# Mutating a minibinder against a bacterial DUF4160 protein

The target was a bacterial DUF4160 domain-containing protein, possibly one domain of a longer chain. The site spanned several strands, their neighbouring loops and part of a helix, mixing aromatic and acidic side chains.

Target sequence: MSYWNYRVIRRYHEESETETFHIHEVYYSDDHNIEAWTASAIAPMGETLPELQEDIEFMAKAFEGPVLVEKSESGKEILVEFEEVIHEEKRQKRRY

Starting binder, 77 residues: RRFWPPPSRRGRRRAYEFLERFFERYGDPSTLDPDDFFGSDEDLEEFEQSAGIRPTSDDALRYFLERFLEMMRELDD

Here is the predicted structure of the unmutated complex.
């Protein structure tokens, strides 16, 4: 693991047929591959007011990257770009 | 090669909560060999849930554990 940033993760809720978007910490290798992410969404936090403001500014940069989605493959969870999941869901629905 | 931006204060709170559970189950983390820690899938799942991190590989998980143990040694000082 080499660095991390804030990213947006999209969750789809089958029971209500709605989606929600959340800020998460995402961790990367030296090759810029995702190696880990936080299981729960992260609220902004600081030990002083200026630190809280700075944290919010870093979270705003999460919108500069693509939205991500958690996906199960071979019994493990991975993190992929949202557009890829949408295309695969449409293909799977056509097959059903 | 650093965490950028620096690790959040929230990451430190996660480490502290993990330490409390870790001492309850495994004892003093300064004596733990990480290779012994990965002896069962149940221990790995419990670590992931306690740390609040979803790694993509065992190597990423080991790196997190090693960094976490290093931070704990610094806090003990």
């Amino acid at each position: 693991m080499s660095y991390w940033n804030y990213r947006v993760i999209r969750r789809y809720h089958e029971e209500s047929e709605t989606e929600t978007f959340h800020i998460h910490e995402v961790y990367y290798s030296d090759d810029h591959n995702i190696e880990a992410w936080t299981a729960s969404a992260i609220a902004p936090m600081g030990e002083t007011l200026p630190e809280l403001q700075e944290d919010i500014e870093f979270m705003a940069k999460a919108f500069e990257g693509p939205v991500l989605v958690e996906k199960s493959e071979s019994g493990k969870e991975i993190l992929v770009e949202f557009e890829e999941v949408i295309h695969e869901e449409k293909r799977q629905k056509r097959r059903y | 090669r650093r965490f950028w931006p620096p690790p959040s204060r929230r990451g430190r709170r996660r480490a502290y909560e993990f330490l409390e559970r870790f001492f309850e189950r495994y004892g003093d983390p300064s004596t733990l060999d990480p290779d012994d820690f990965f002896g069962s899938d149940e221990d790995l799942e419990e670590f992931e849930q306690s740390a609040g991190i979803r790694p993509t590989s065992d190597d990423a998980l080991r790196y997190f554990l090693e960094r976490f143990l290093e931070m704990m040694r610094e806090l003990d000082d």

All structures and binding outcomes here were computer predictions, not measurements. Each mutant was compared with the baseline, the best design up to that point.

## Mutant 1: R2F and R54A

Checked R2F with R54A in silico; it looked like a binder downgrade. Both mutations removed a positive charge, one from a binder loop and one from its strand. Neither this mutant nor the start had a reliable placement on the target, so contacts offered no explanation.

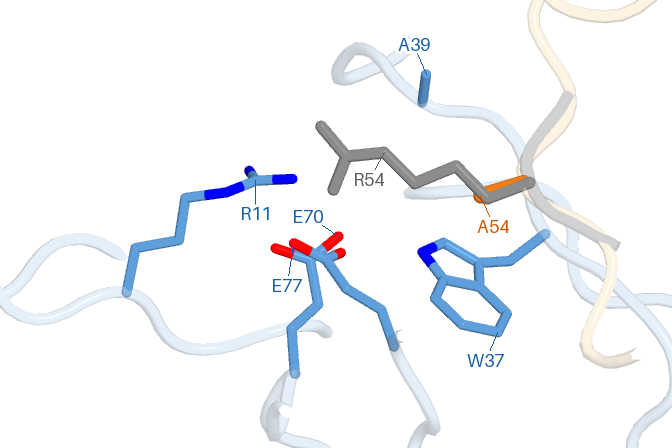
Binder R54A near target R11, W37, A39, E70 and E77, with the old side chain gray, the new one orange and target residues blue. Here and below, any dashes link polar atoms that lie close in one sampled model; the text follows the consensus of the predictions, so the two can differ.

## Mutant 2: A60Y and F64H

For the A60Y/F64H variant, the interface was predicted to bind worse. The binder's third helix gained bulk at 60 and polarity at 64, but its placement remained too uncertain to interpret.

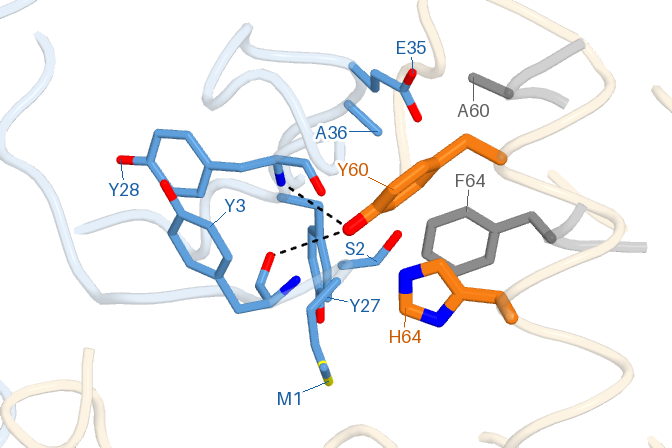
Binder A60Y and F64H near target Y27, Y28, E35 and A36.

## Mutant 3: R54W and Y63L

R54W with Y63L was annotated as affinity-reducing in the prediction. The binder's strand gained a large aromatic ring and its third helix lost one, again without a trustworthy pose to show why this mattered.

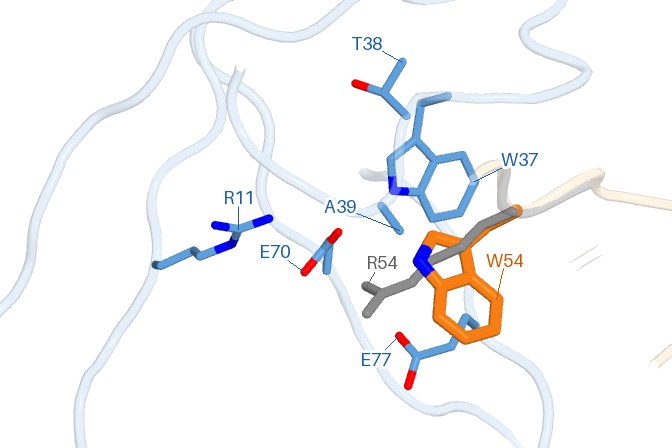
Binder R54W near target W37, A39, E70 and E77.

## Mutant 4: R9V and R54G

Variant R9V/R54G had lower predicted affinity than the baseline. Arginines left the binder's first helix and strand, and the binding geometry stayed unresolved. The starting design remained the baseline.

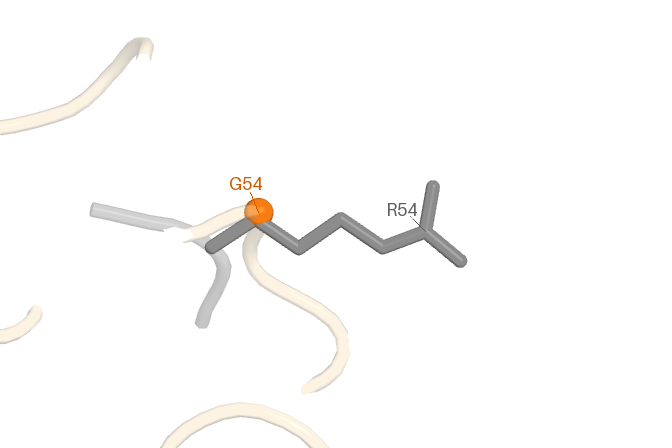
Binder R54G, with the old binder overlaid on the new pose and no target residue near enough to draw.

## Mutant 5: P7L and Y63S

The P7L/Y63S variant probably bound better, according to the prediction. A credible pose emerged, with binder S63 hydrogen bonding to target E35 and binder loop residue L7 grazing target W4 and Y27. A small hydroxyl side chain plausibly suited the space beside that acid, though either mutation could have been responsible. This became the baseline.

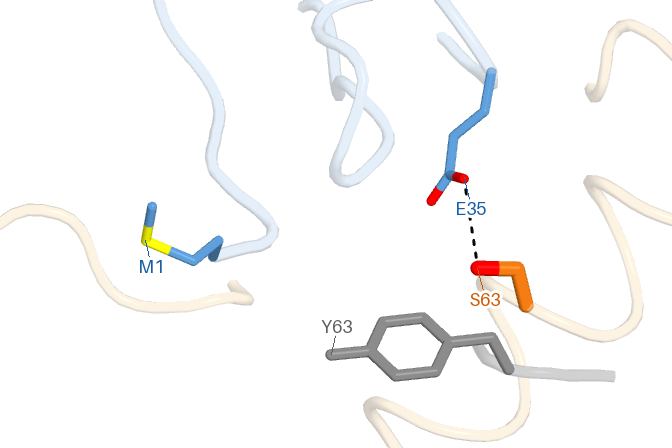
Binder Y63S near target M1 and E35.

## Mutant 6: P6F and R54H

Checked in silico, P6F with R54H looked like a downgrade. Binder H54 kept its backbone pairing with target W37 but lost arginine's salt bridges to target E70 and E77, probably being too short and too weakly charged. In the binder loop, F6 rested against target S2, where proline had brushed S2, W4 and Y27.

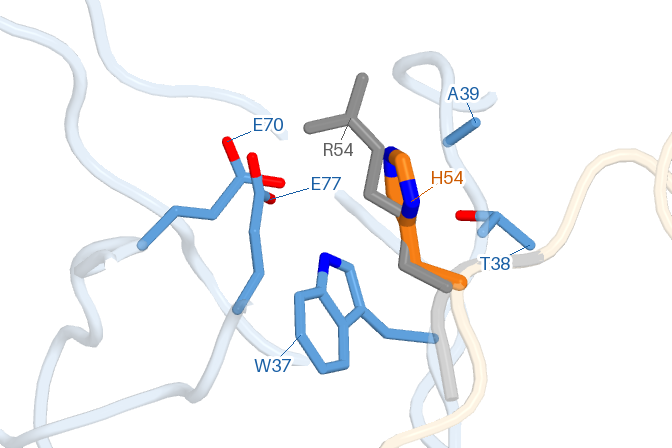
Binder R54H near target W37, A39, E70 and E77.

## Mutant 7: G11M and I53V

For the G11M/I53V variant, the modelled interface bound far better. In the binder's first helix, M11 lay against target Y27, which glycine had hardly reached, plausibly covering the ring with a flexible nonpolar chain. Binder V53 kept isoleucine's contacts with target A36 and W37.

Elsewhere, binder P5 and F64 gained backbone hydrogen bonds to target W4 and E35, respectively, and binder R10 shifted its packing from target M45 to E25. The credit could not be divided between the mutations, and both entered the baseline.

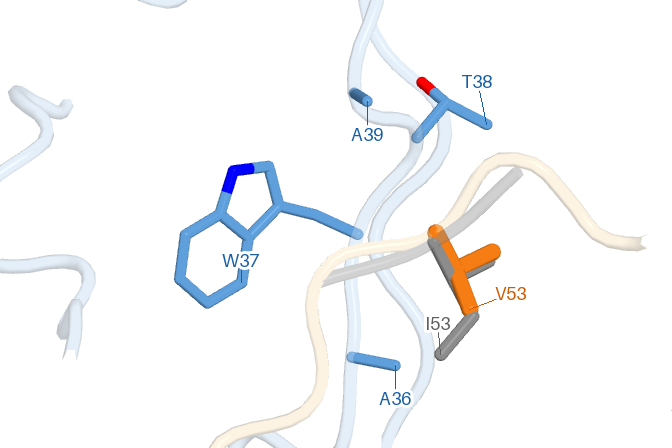
Binder I53V near target A36, W37, T38 and A39.

## Mutant 8: P55S and R67G

The computed annotation for P55S with R67G was strongly affinity-reducing. From the third helix, binder R67 had formed a salt bridge with target E35, leaned on Y27 and hydrogen bonded to the backbones of Y3 and Y28. Glycine kept none of this, the likelier cause, since binder strand position 55 made only glancing contacts before and after.

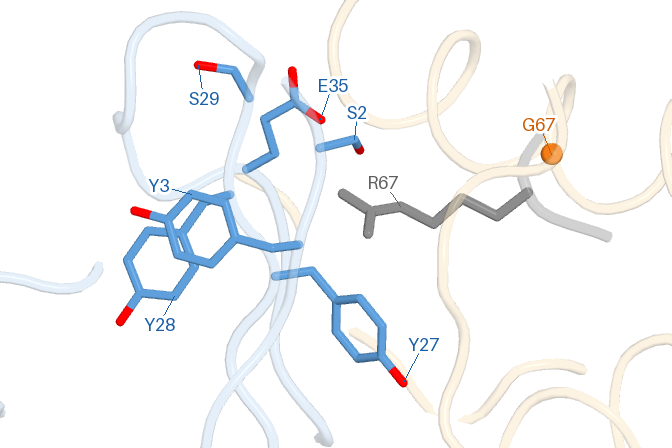
Binder R67G near target Y3, Y27, Y28 and E35.

## Mutant 9: T56G and S63E

Variant T56G/S63E had much lower predicted affinity than the baseline. Binder G56 retained backbone pairing with target E35 but lost threonine's additional hydrogen bond and its packing against target I34 and E35. Binder E63 reached the backbone of target M1, yet replaced serine's hydrogen bond to E35 with a nearby negative charge that was probably repulsive.

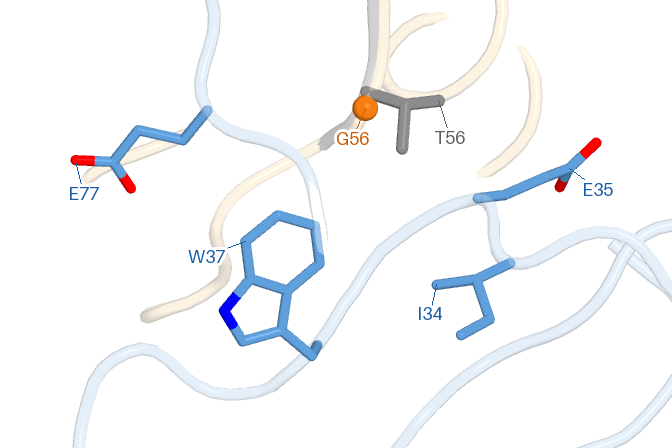
Binder T56G near target I34, E35, W37 and E77.

## Mutant 10: F64L and R67Y

The F64L/R67Y variant probably bound far worse, by prediction. Both binder positions gave up their contacts with target Y27 and E35. Binder L64 now touched target M1, and binder Y67 hydrogen bonded to the backbones of target M1 and S2. The chain end seemed a poor substitute for the aromatic and acidic pair.

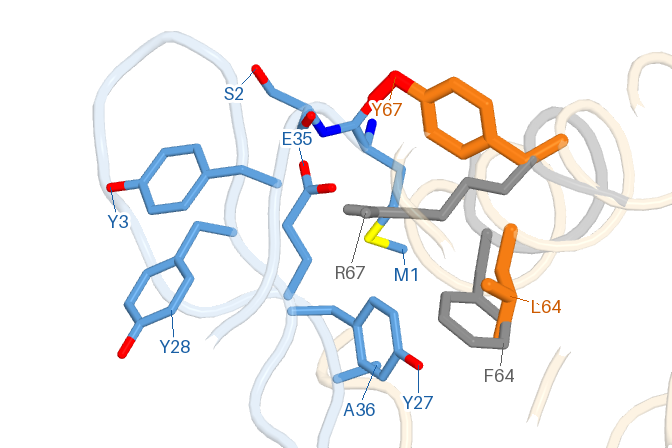
Binder F64L and R67Y near target M1, S2, Y27 and E35.

## Mutant 11: S8A and R54S

Checked S8A with R54S in silico; it looked like a large downgrade. Binder loop residue S8 had nestled against target W4 and hydrogen bonded to E25 and Y27, whereas alanine, lacking the hydroxyl, made no lasting contact. Binder S54 still paired with target W37 but lost the salt bridges. A new bridge from binder R14 to target E25 apparently did not compensate.

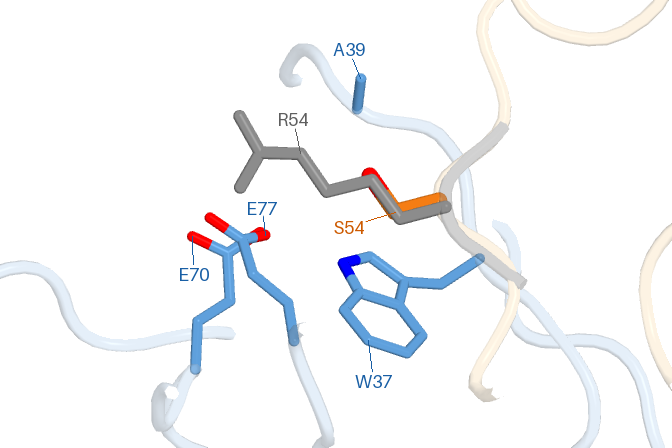
Binder R54S near target W37, A39, E70 and E77.

## Mutant 12: L7Y and R54Y

For the L7Y/R54Y variant, the interface was computed to bind far worse. Binder Y7 met target Y27 more fully than leucine had, and binder Y54 preserved packing against target W37, A39 and E77. However, the salt bridges at 54 disappeared, as did hydrogen bonds from binder S63 and F64 to target E35. Bulk seemed unable to replace charge.

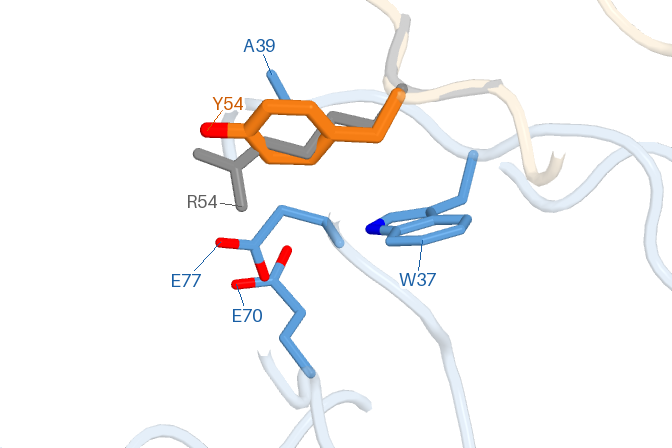
Binder R54Y near target W37, A39, E70 and E77.

## Mutant 13: R10H and R67V

R10H with R67V was annotated as affinity-reducing in silico. In the first helix, binder H10 kept contact with target I42 and the A43 backbone but lost arginine's salt bridges to target E25 and D55. Binder V67 only skimmed target M1. Losing charge pairs at both positions probably outweighed a new one between binder R9 and target E54.

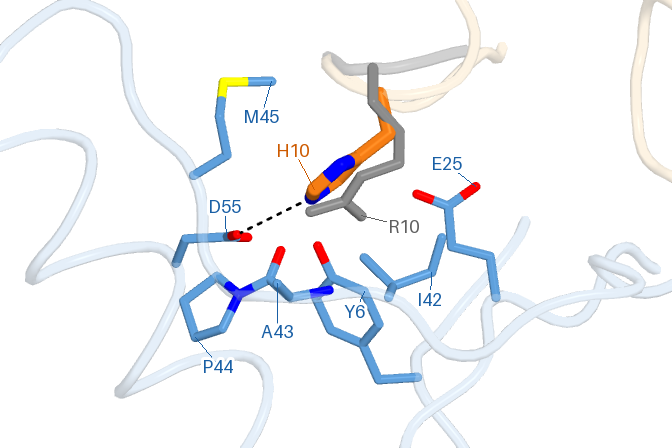
Binder R10H near target E25, I42, A43, M45 and D55.

## Mutant 14: S8F and V53I

Variant S8F/V53I had much lower predicted affinity than the baseline. Binder F8 touched target M1 and lost serine's hydrogen bonds, while binder I53 sat only loosely by target W37 and its neighbours. Isoleucine had fitted there in an earlier baseline, so suspicion fell more on position 8, without proof.

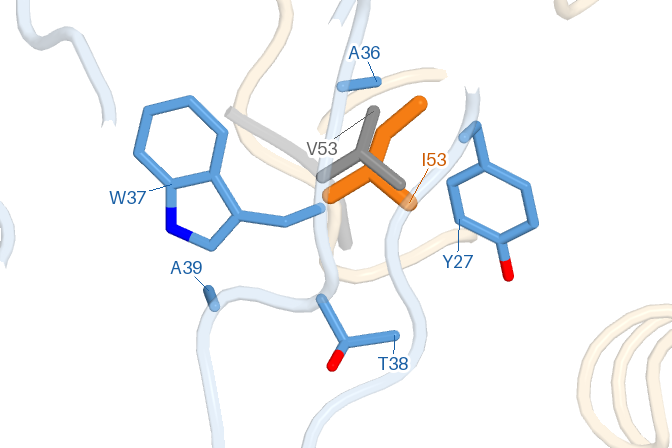
Binder V53I near target Y27, A36, W37, T38 and A39.

## Mutant 15: R13H and R67I

The R13H/R67I variant probably bound worse, going by the prediction. In the first helix, binder H13 lost arginine's salt bridge to target E47 and found no stable partner. Binder I67 rested on target M1, its nonpolar side chain unable to reproduce arginine's bonds to target E35, Y3 and Y28.

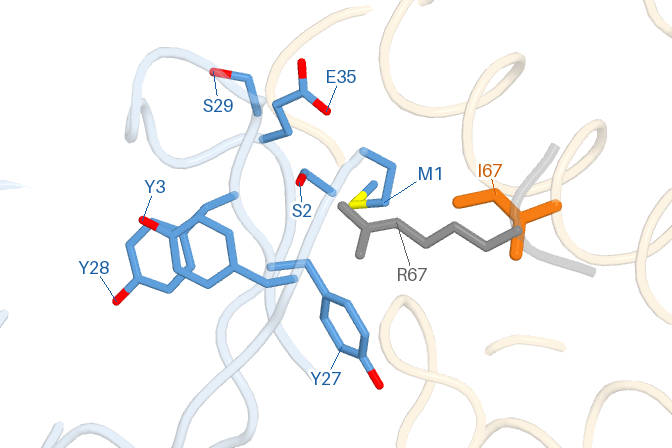
Binder R67I near target M1, Y3, Y27, Y28 and E35.

## Mutant 16: S8A and R54E

Checked in silico, S8A with R54E looked like a downgrade. Binder A8 again lost serine's contacts, and binder E54 kept the backbone pairing with target W37 but could not bridge to target E70 or E77. The contacts did not explain why an acid facing acids cost less than serine had in mutant 11.

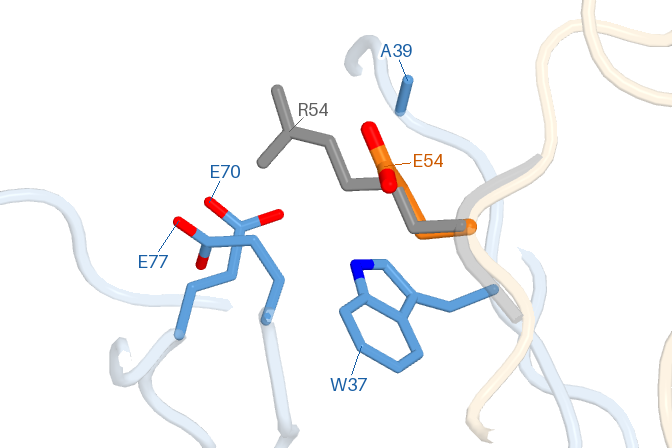
Binder R54E near target W37, A39, E70 and E77.

## Mutant 17: A60L and R67L

For the A60L/R67L variant, the interface was predicted to bind far worse. Binder L60 lay against target E35 just as alanine had, adding no new partner. Binder L67 merely brushed target M1, so the loss of arginine's polar network was again the likelier cause.

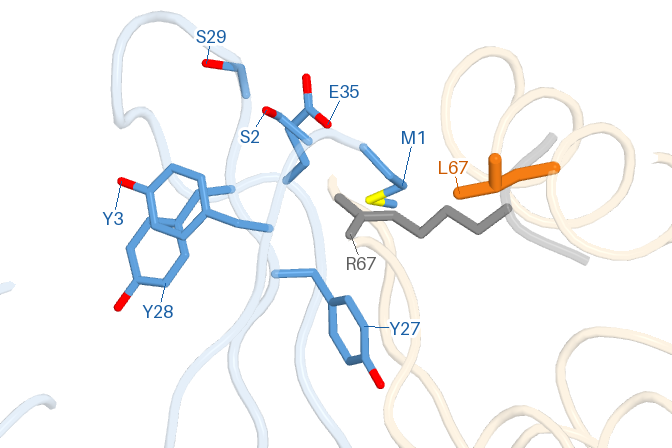
Binder R67L near target M1, Y3, Y27, Y28 and E35.

## The final design

Mutant 7 was the best overall, carrying P7L, G11M, I53V and Y63S. It had a confidently modelled interface and was predicted to bind far better than the start.

Final sequence: RRFWPPLSRRMRRRAYEFLERFFERYGDPSTLDPDDFFGSDEDLEEFEQSAGVRPTSDDALRSFLERFLEMMRELDD

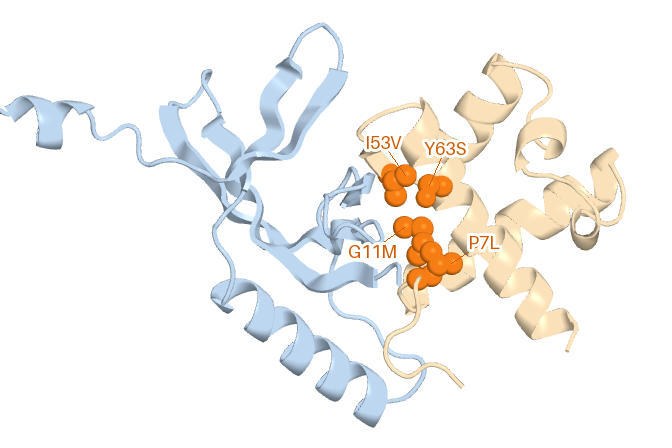
The final complex, with the target pale blue, the binder pale orange and side chains changed from the start as orange spheres.

## What this target wants

Because mutations came in pairs, preferences at single positions remained inferences. The predictions favored long, positive side chains facing the target's acids: binder R54 at target E70 and E77, R67 at E35, R10 at E25 and D55, and R13 at E47. Backbone pairing from binder G52, R54 and T56 held the target's edge from E35 to A39, with binder V53 against target A36 and W37.

They also favored nonpolar cover for target Y27, from binder M11 and F64, and small hydroxyl side chains at binder 8, 56 and 63 for close hydrogen bonds. The changes they argued against were removing those arginines or hydroxyls, placing an acid beside target E35, and trading contacts with target Y27 and E35 for ones with its N-terminus.